# A nanobody against the strands and loops of a Streptomyces cupin

The site on this cupin type-2 domain-containing protein from Streptomyces posed a mixed chemical problem. Its strands and loops set valine, isoleucine and leucine among threonines, histidines and an arginine, so a binder had to cover greasy surface without stranding polar groups away from water. All structures and outcomes here were computed, and none was tested at the bench.

Target sequence: MGGQQATVRTAGARKPSAPAGRKIVIPPGGCTGWHYHRVRLDAVVLAGTLTRVLHDGTIAVHRAGTAFVEPAGIRHLHLGHNLGSEPVVLHVTPALPPGTPFSIPAPAPHGVTPAVCREHAGEPVPPG

Starting nanobody: EVQVVESGGGLVQPGGSLRLSCAASGFASSSLVLAIGWYRQAPGNQHERVAIILKSGLAFYPDSVKGRFTISRDNAKNTGYLQMNSLKSEDTAVYYCATTIYSPGEPPKNYWGQGTQVTVSS

Co-folded model of the target and the binder:
Amino acid sequence: MGGQQATVRTAGARKPSAPAGRKIVIPPGGCTGWHYHRVRLDAVVLAGTLTRVLHDGTIAVHRAGTAFVEPAGIRHLHLGHNLGSEPVVLHVTPALPPGTPFSIPAPAPHGVTPAVCREHAGEPVPPG
Amino acid sequence: EVQVVESGGGLVQPGGSLRLSCAASGFASSSLVLAIGWYRQAPGNQHERVAIILKSGLAFYPDSVKGRFTISRDNAKNTGYLQMNSLKSEDTAVYYCATTIYSPGEPPKNYWGQGTQVTVSS
Repeated sequence: MGGQQATVRTAGARKPSAPAGRKIVIPPGGCTGWHYHRVRLDAVVLAGTLTRVLHDGTIAVHRAGTAFVEPAGIRHLHLGHNLGSEPVVLHVTPALPPGTPFSIPAPAPHGVTPAVCREHAGEPVPPG
Repeated sequence: EVQVVESGGGLVQPGGSLRLSCAASGFASSSLVLAIGWYRQAPGNQHERVAIILKSGLAFYPDSVKGRFTISRDNAKNTGYLQMNSLKSEDTAVYYCATTIYSPGEPPKNYWGQGTQVTVSS
């Protein structure tokens, strides 16, 4: 991680760019559906509290201000829930080329009841 | 203080049924019970998660109980239920309820009940 960039802006200077990424917004009661990614993703929770369910049944709860990694591959099938009353906002890196699927849908893993949440695809936003 | 109270254990014959209840209370109205889980422990064994249900109703079961146990919850009462059917002697254990509670501004916390005995014996 290159921590050399200044956090103080000068007049007329552009901020050093953050890694290109995608913001995902999950409304209250919403979820991502079961899916996996073809590449490793690094995520930061900007708002709300995300509940993740992993392929092995592990429940991980991530509050605003925390980060997590989603490994690549179909062996890392997972689902993100917003079980709270506020929107969950994630910033996920890296951004992918246009037309490249961000998430690949998949059936729920063995031993899991069908998802009962409203599936919501993340809404892409420009990098800040 | 948060309280988690189990009930419904007892002695039952093989093939019988029991329904366990788990009531959570003592937290602020702004808090959320994100998950309710049932775990069991027989003497000399580690804890085994036999069911967990999220606030959304999404539930998980290991193969050892799949098809025989059903977890449910009443979100208005913050109460979870475990319906245990077709009970076998190997289901004999102390059953514990655990809840994951999120309160705004705090990390999520797990709270455990004191356990309820289930004995399956002819």

Numbering runs sequentially along each chain, without an antibody scheme. In the starting model, the binder's CDR2 lay across target Val53 and Ile59 and hydrogen-bonded to the backbone of target Gly111 and Thr113. CDR1 covered target Val61 and Leu83, while CDR3 reached target Thr49 and Arg63. Each mutant was built on the running best and compared with it.

## CDR1 and CDR2 over the strands

Introduced into the starting binder, p.Leu54Phe was a large setback for predicted binding. In CDR2, Leu54 had rested against target Ile59 and Leu83. The mutant could not be placed reliably, so a poor fit of the rigid ring was only an inference.

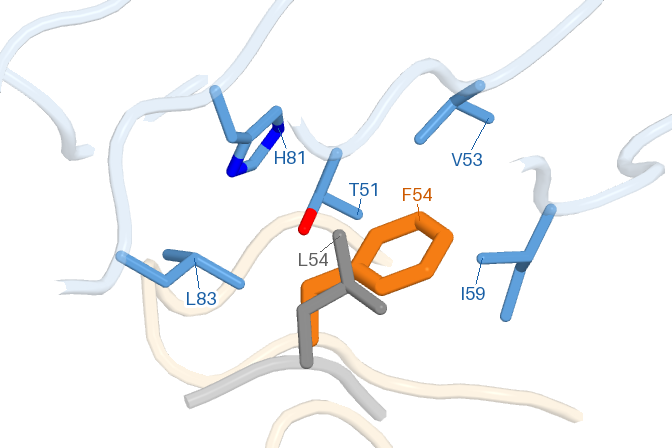
The p.Leu54Phe swap, with the old side chain gray, the new one orange, and target residues including Ile59 and Leu83 blue. Each close-up shows one of several predicted models, with close polar atoms joined by dashes; the description keeps to bonds found in a majority of the models.

With p.Leu34Asp, the binder was expected to bind far worse. Leu34 of CDR1 had covered target Val61 and Leu83, and no dependable complex emerged with aspartate. Burying a charge against those hydrocarbon side chains was probably too costly.

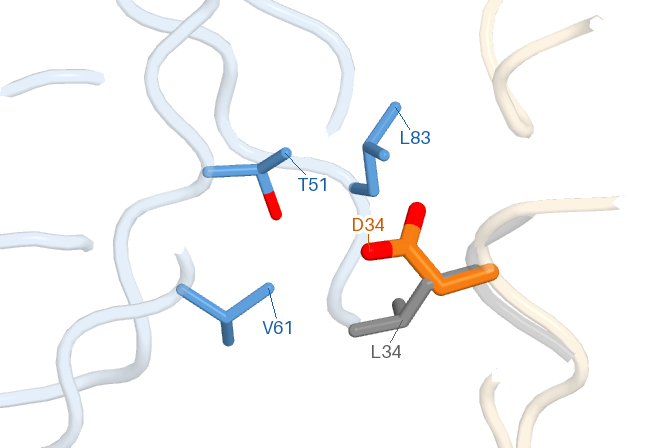
The p.Leu34Asp swap laid onto the earlier pose, near target Val61 and Leu83.

The p.Leu32Ile/p.Leu58Ala mutant was predicted to associate far less readily than the running best. Binder Leu32 had met target Gly84, and binder Leu58 had nestled among target Val53, Val112 and Ala115. The new arrangement was uncertain; alanine may have left a cavity, but neither swap was isolated.

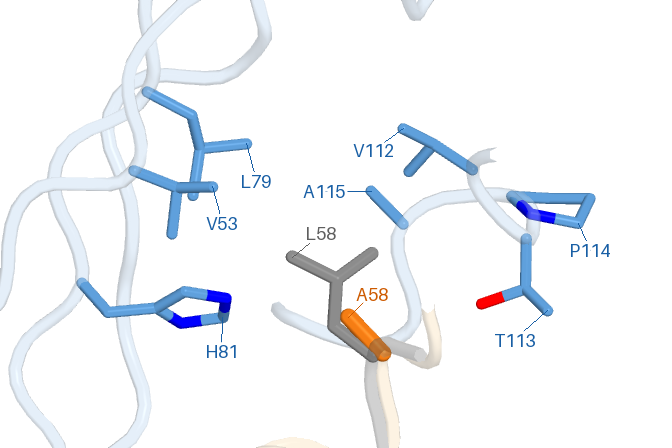
The p.Leu58Ala swap laid onto the earlier pose, near target Val53, Val112 and Ala115.

A gain in predicted affinity came with p.Phe60Met, which was carried forward. This CDR2 side chain kept target Val53, Gly57 and Val112 and traded Trp34 for Ile59. Flexible methionine perhaps followed the strand surface better than a flat ring. Elsewhere, binder Tyr102 lost its hydrogen bond to target Thr49.

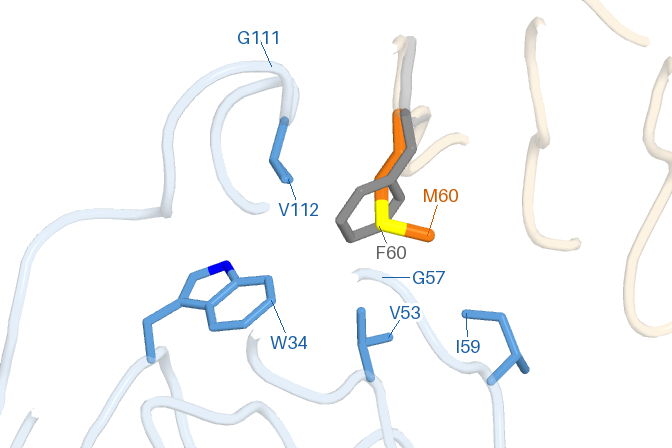
The p.Phe60Met swap among target Trp34, Val53, Gly57, Ile59 and Val112.

## The CDR3 side

For modelled binding, p.Thr100Leu was an improvement, and it joined the running best. Threonine had made no consistent contact, whereas leucine grazed target Ile59 and Val61, and binder Tyr102 now leaned on target Arg63. The leucine may have extended the nonpolar surface or settled the loop.

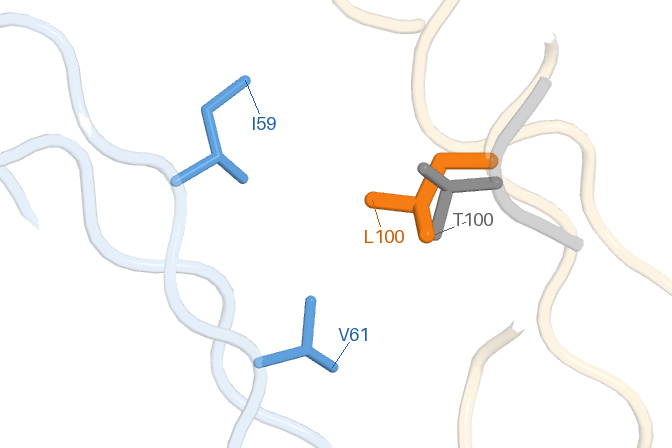
The p.Thr100Leu swap beside target Ile59 and Val61.

With p.Gly105Asn, the binder was expected to bind about equally well, and glycine stayed. Both residues only brushed target Arg63. A new hydrogen bond from the backbone of binder Glu106 to that arginine brought no evident benefit.

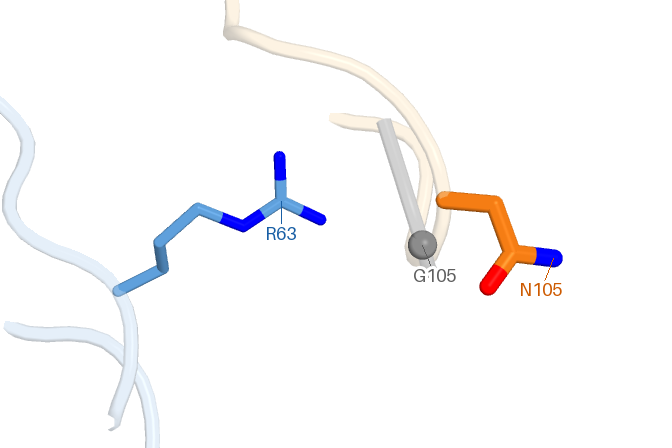
The p.Gly105Asn swap beside target Arg63.

## Around target Ile59 and Arg63

The models flagged p.Leu32Ser/p.Met60Tyr for a large affinity loss. Binder Leu32 had by then only skimmed target Leu83 and Gly84, while binder Met60 sat against target Val53, Gly57, Ile59 and Val112. Tyrosine's hydroxyl might have been unwelcome where phenylalanine had fitted, but with two swaps and no trustworthy structure, the cause remained open.

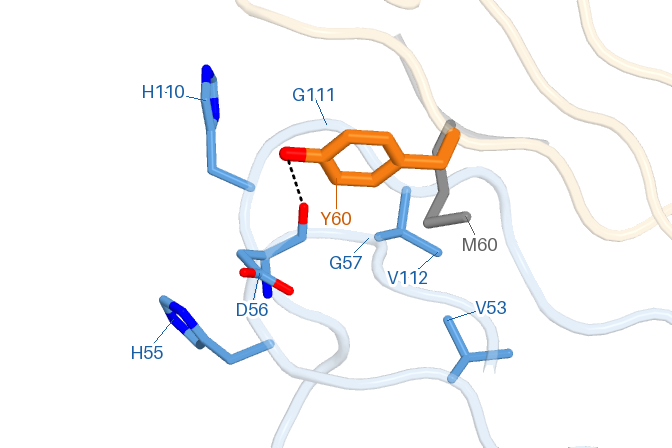
The p.Met60Tyr swap near target Val53, Gly57 and Val112.

The p.Leu54Val mutant was predicted to associate far less readily. Leucine's firm contact with target Ile59 gave way to glancing ones with Val53, Ile59, His81 and Leu83. Binder Leu100 closed onto target Ile59, but binder Met60 lost target Val53. Valine was probably too short to fill leucine's place.

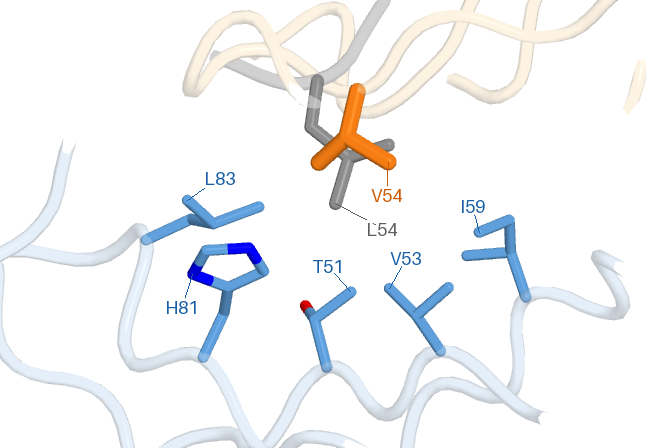
The p.Leu54Val swap among target Val53, Ile59, His81 and Leu83.

Introduced into CDR2, p.Ile52Met was neutral for predicted binding and was not kept. Either side chain lay against target Ile59, although binder Leu54 lost its own contact there in the mutant. Methionine may have covered enough of that surface to compensate.

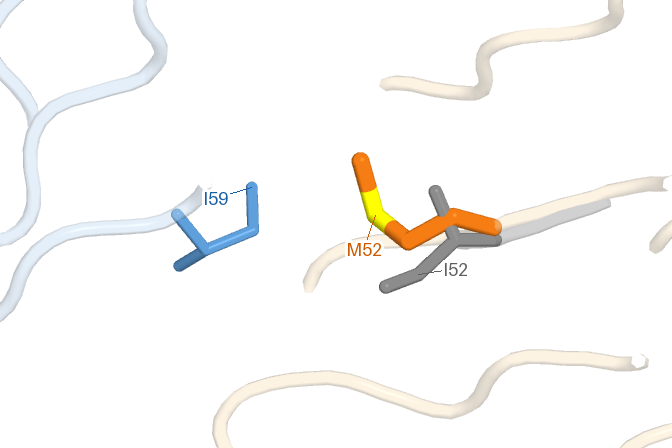
The p.Ile52Met swap beside target Ile59.

With p.Gly105Ile in CDR3, expected binding was about unchanged, and glycine again stayed. Isoleucine made only the same faint approach to target Arg63, while binder Tyr102 slipped off that arginine. Position 105 seemed too peripheral to use a larger side chain.

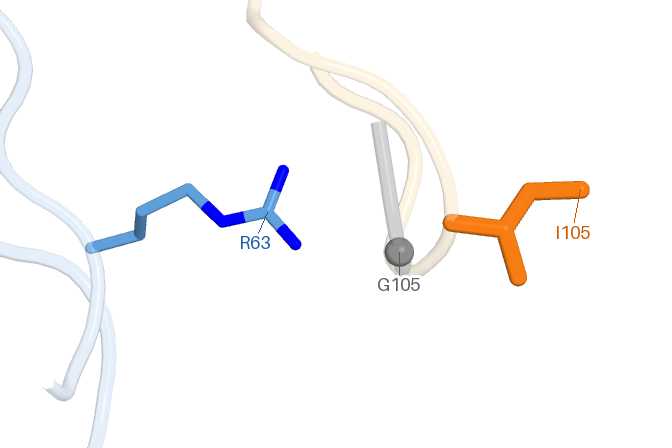
The p.Gly105Ile swap beside target Arg63.

## CDR2 along the target's Thr113 loop

The p.Ala35Gly/p.Leu58Tyr mutant was computed to associate far less readily. Ala35 of CDR1 had lightly touched target Ile59, and binder Leu58 had now been lodged among target Leu79, His81, Val112 and Ala115. No reliable placement resulted. Glycine could have loosened CDR1, or tyrosine could have overfilled the recess.

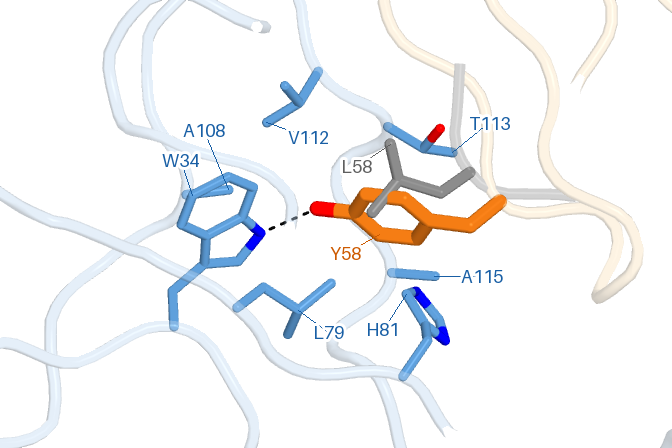
The p.Leu58Tyr swap among target Leu79, His81, Val112 and Ala115.

A loss of predicted affinity followed p.Ala59Tyr. The binder's backbone kept its hydrogen bonding to target Thr113, and the ring added contact with that threonine, but binder Leu54 came away from target Ile59. A similar separation had been tolerated with p.Ile52Met, so the contacts did not fully explain the result.

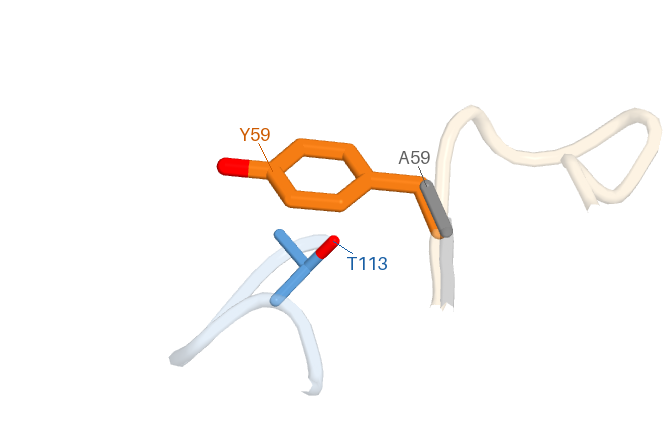
The p.Ala59Tyr swap beside target Thr113.

Introduced together, p.Leu58Tyr/p.Gly105Asn were a large setback for modelled binding. Binder Leu58 had filled its recess and Gly105 had skirted target Arg63, but the mutant's binding mode was unresolved. Because the asparagine alone had been neutral, suspicion fell on the bulk of Tyr58.

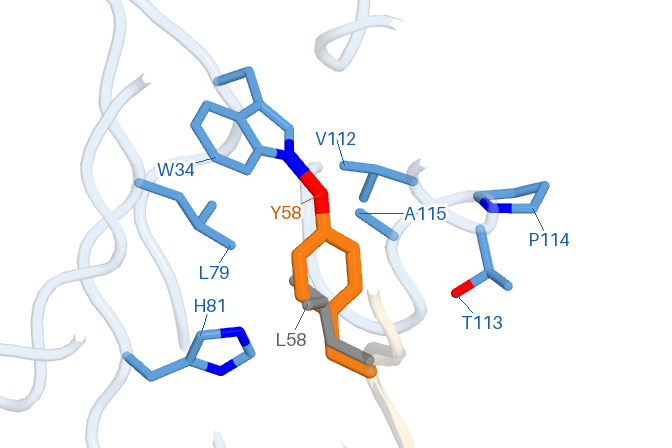
The p.Leu58Tyr swap near target Trp34, Leu79, His81 and Val112.

## The flanks at target Val116 and Thr49

With p.Gly57Trp/p.Tyr102Leu, the binder was expected to bind better, and this became the running best. Binder Gly57 had scarcely reached target Thr113 and Val116; tryptophan lay against Val116, and binder Ser56 gained a backbone-to-backbone hydrogen bond with that valine. In CDR3, Leu102 kept tyrosine's contact with target Arg63 and added Thr49. Both flanks seemed better covered, and neither swap could be credited alone.

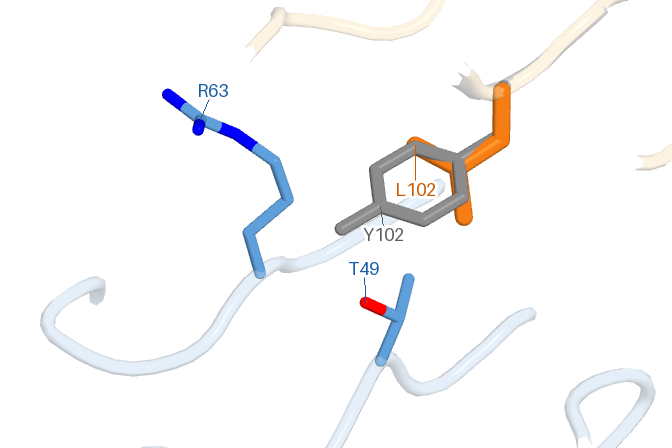
The p.Tyr102Leu swap beside target Thr49 and Arg63.

The p.Leu102Trp mutant was predicted to associate less readily. Where leucine had engaged target Thr49 and Arg63, tryptophan merely grazed the threonine. The indole was presumably too broad to settle against both.

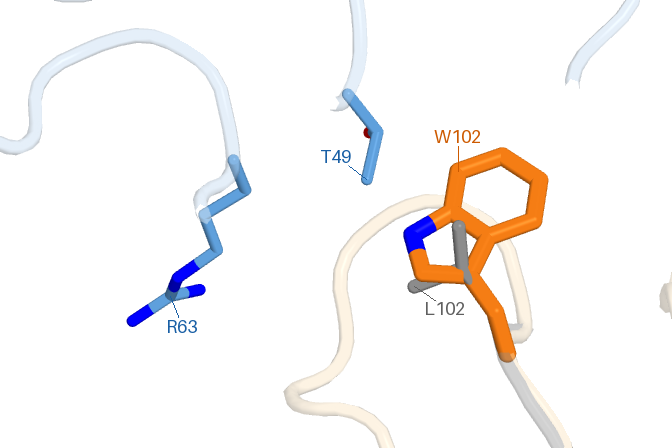
The p.Leu102Trp swap beside target Thr49 and Arg63.

## The strand face and its rim

The models flagged p.Leu54Trp for a large affinity loss. Leucine had been seated on target Ile59, and the mutant found no convincing orientation. As with phenylalanine, the likely trouble was an aromatic ring in a space shaped for leucine.

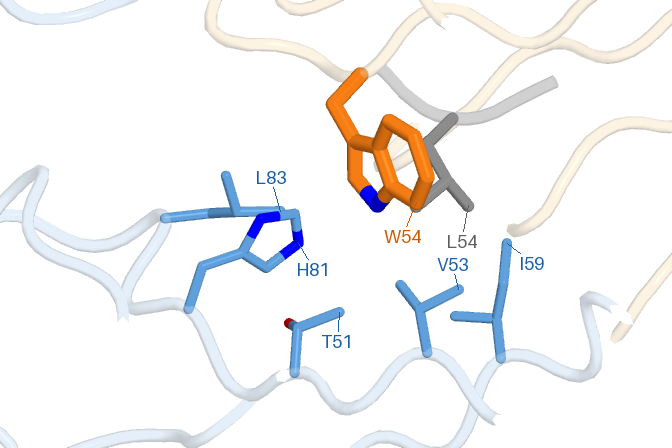
The p.Leu54Trp swap among target Val53, Ile59, His81 and Leu83.

Introduced into this newer background, p.Leu54Val was again a large setback for predicted binding. Valine kept contact with target Ile59, but binder Leu34 lost target Val61 and Leu83, and binder Ser56 lost its hydrogen bond to target His81. New contacts from binder Arg49 to target Asp56 and Gly57, and from binder Trp57 to target Leu79, did not compensate. The nanobody may have shifted to seat the shorter side chain.

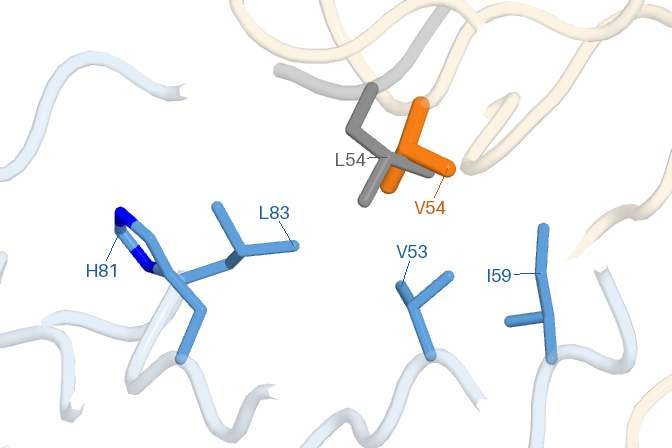
The p.Leu54Val swap near target Ile59, His81 and Leu83.

With p.Glu106Ser in CDR3, the binder was expected to bind about equally well, and glutamate stayed. Both residues only brushed target Arg63, suggesting that the opposite charges had contributed little.

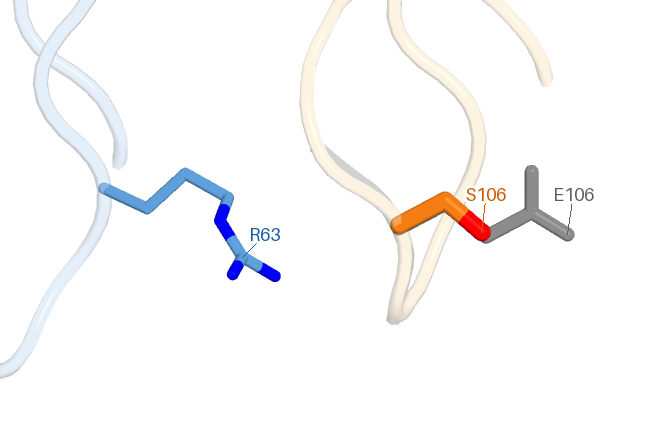
The p.Glu106Ser swap beside target Arg63.

## The whole interface

The overall best carried p.Gly57Trp/p.Phe60Met/p.Thr100Leu/p.Tyr102Leu. It was predicted to bind far better than the start, with a confidently modelled interface.

Its sequence: EVQVVESGGGLVQPGGSLRLSCAASGFASSSLVLAIGWYRQAPGNQHERVAIILKSWLAMYPDSVKGRFTISRDNAKNTGYLQMNSLKSEDTAVYYCATLILSPGEPPKNYWGQGTQVTVSS

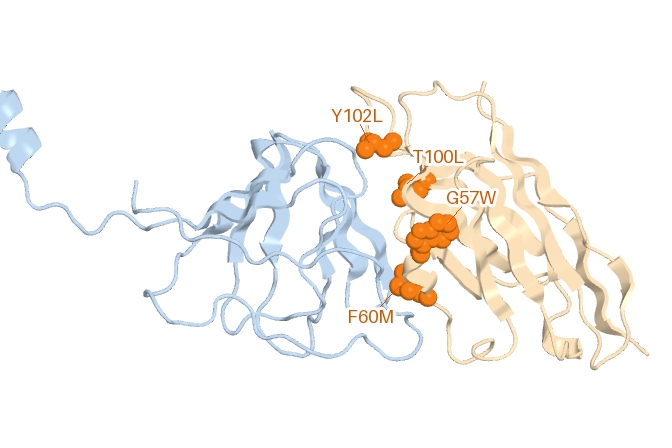
The final complex, with the target pale blue, the binder pale orange, and side chains that differ from the start as orange spheres.

The predictions favored a closely fitted, nonaromatic core on the binder: leucine at 54 over target Ile59, leucine at 34 over target Val61 and Leu83, methionine at 60 against target Val53 and Val112, and, judging from paired swaps, leucine at 58. Around it, the binder's backbone at Ala59 and Tyr61 hydrogen-bonded to target Thr113 and Gly111, binder Ser56 to target His81, and framework Asp63 and Lys66 to target His110.

Toward the edges, the models preferred binder Leu100 and the pairing of Trp57 with Leu102, and were indifferent to the swaps tried at 52, 105 and 106. They disfavored aspartate at 34, valine or an aromatic ring at 54, tyrosine at 59, tryptophan at 102, and probably alanine or tyrosine at 58. In the core, a side chain apparently needed matching length and shape as well as hydrophobicity.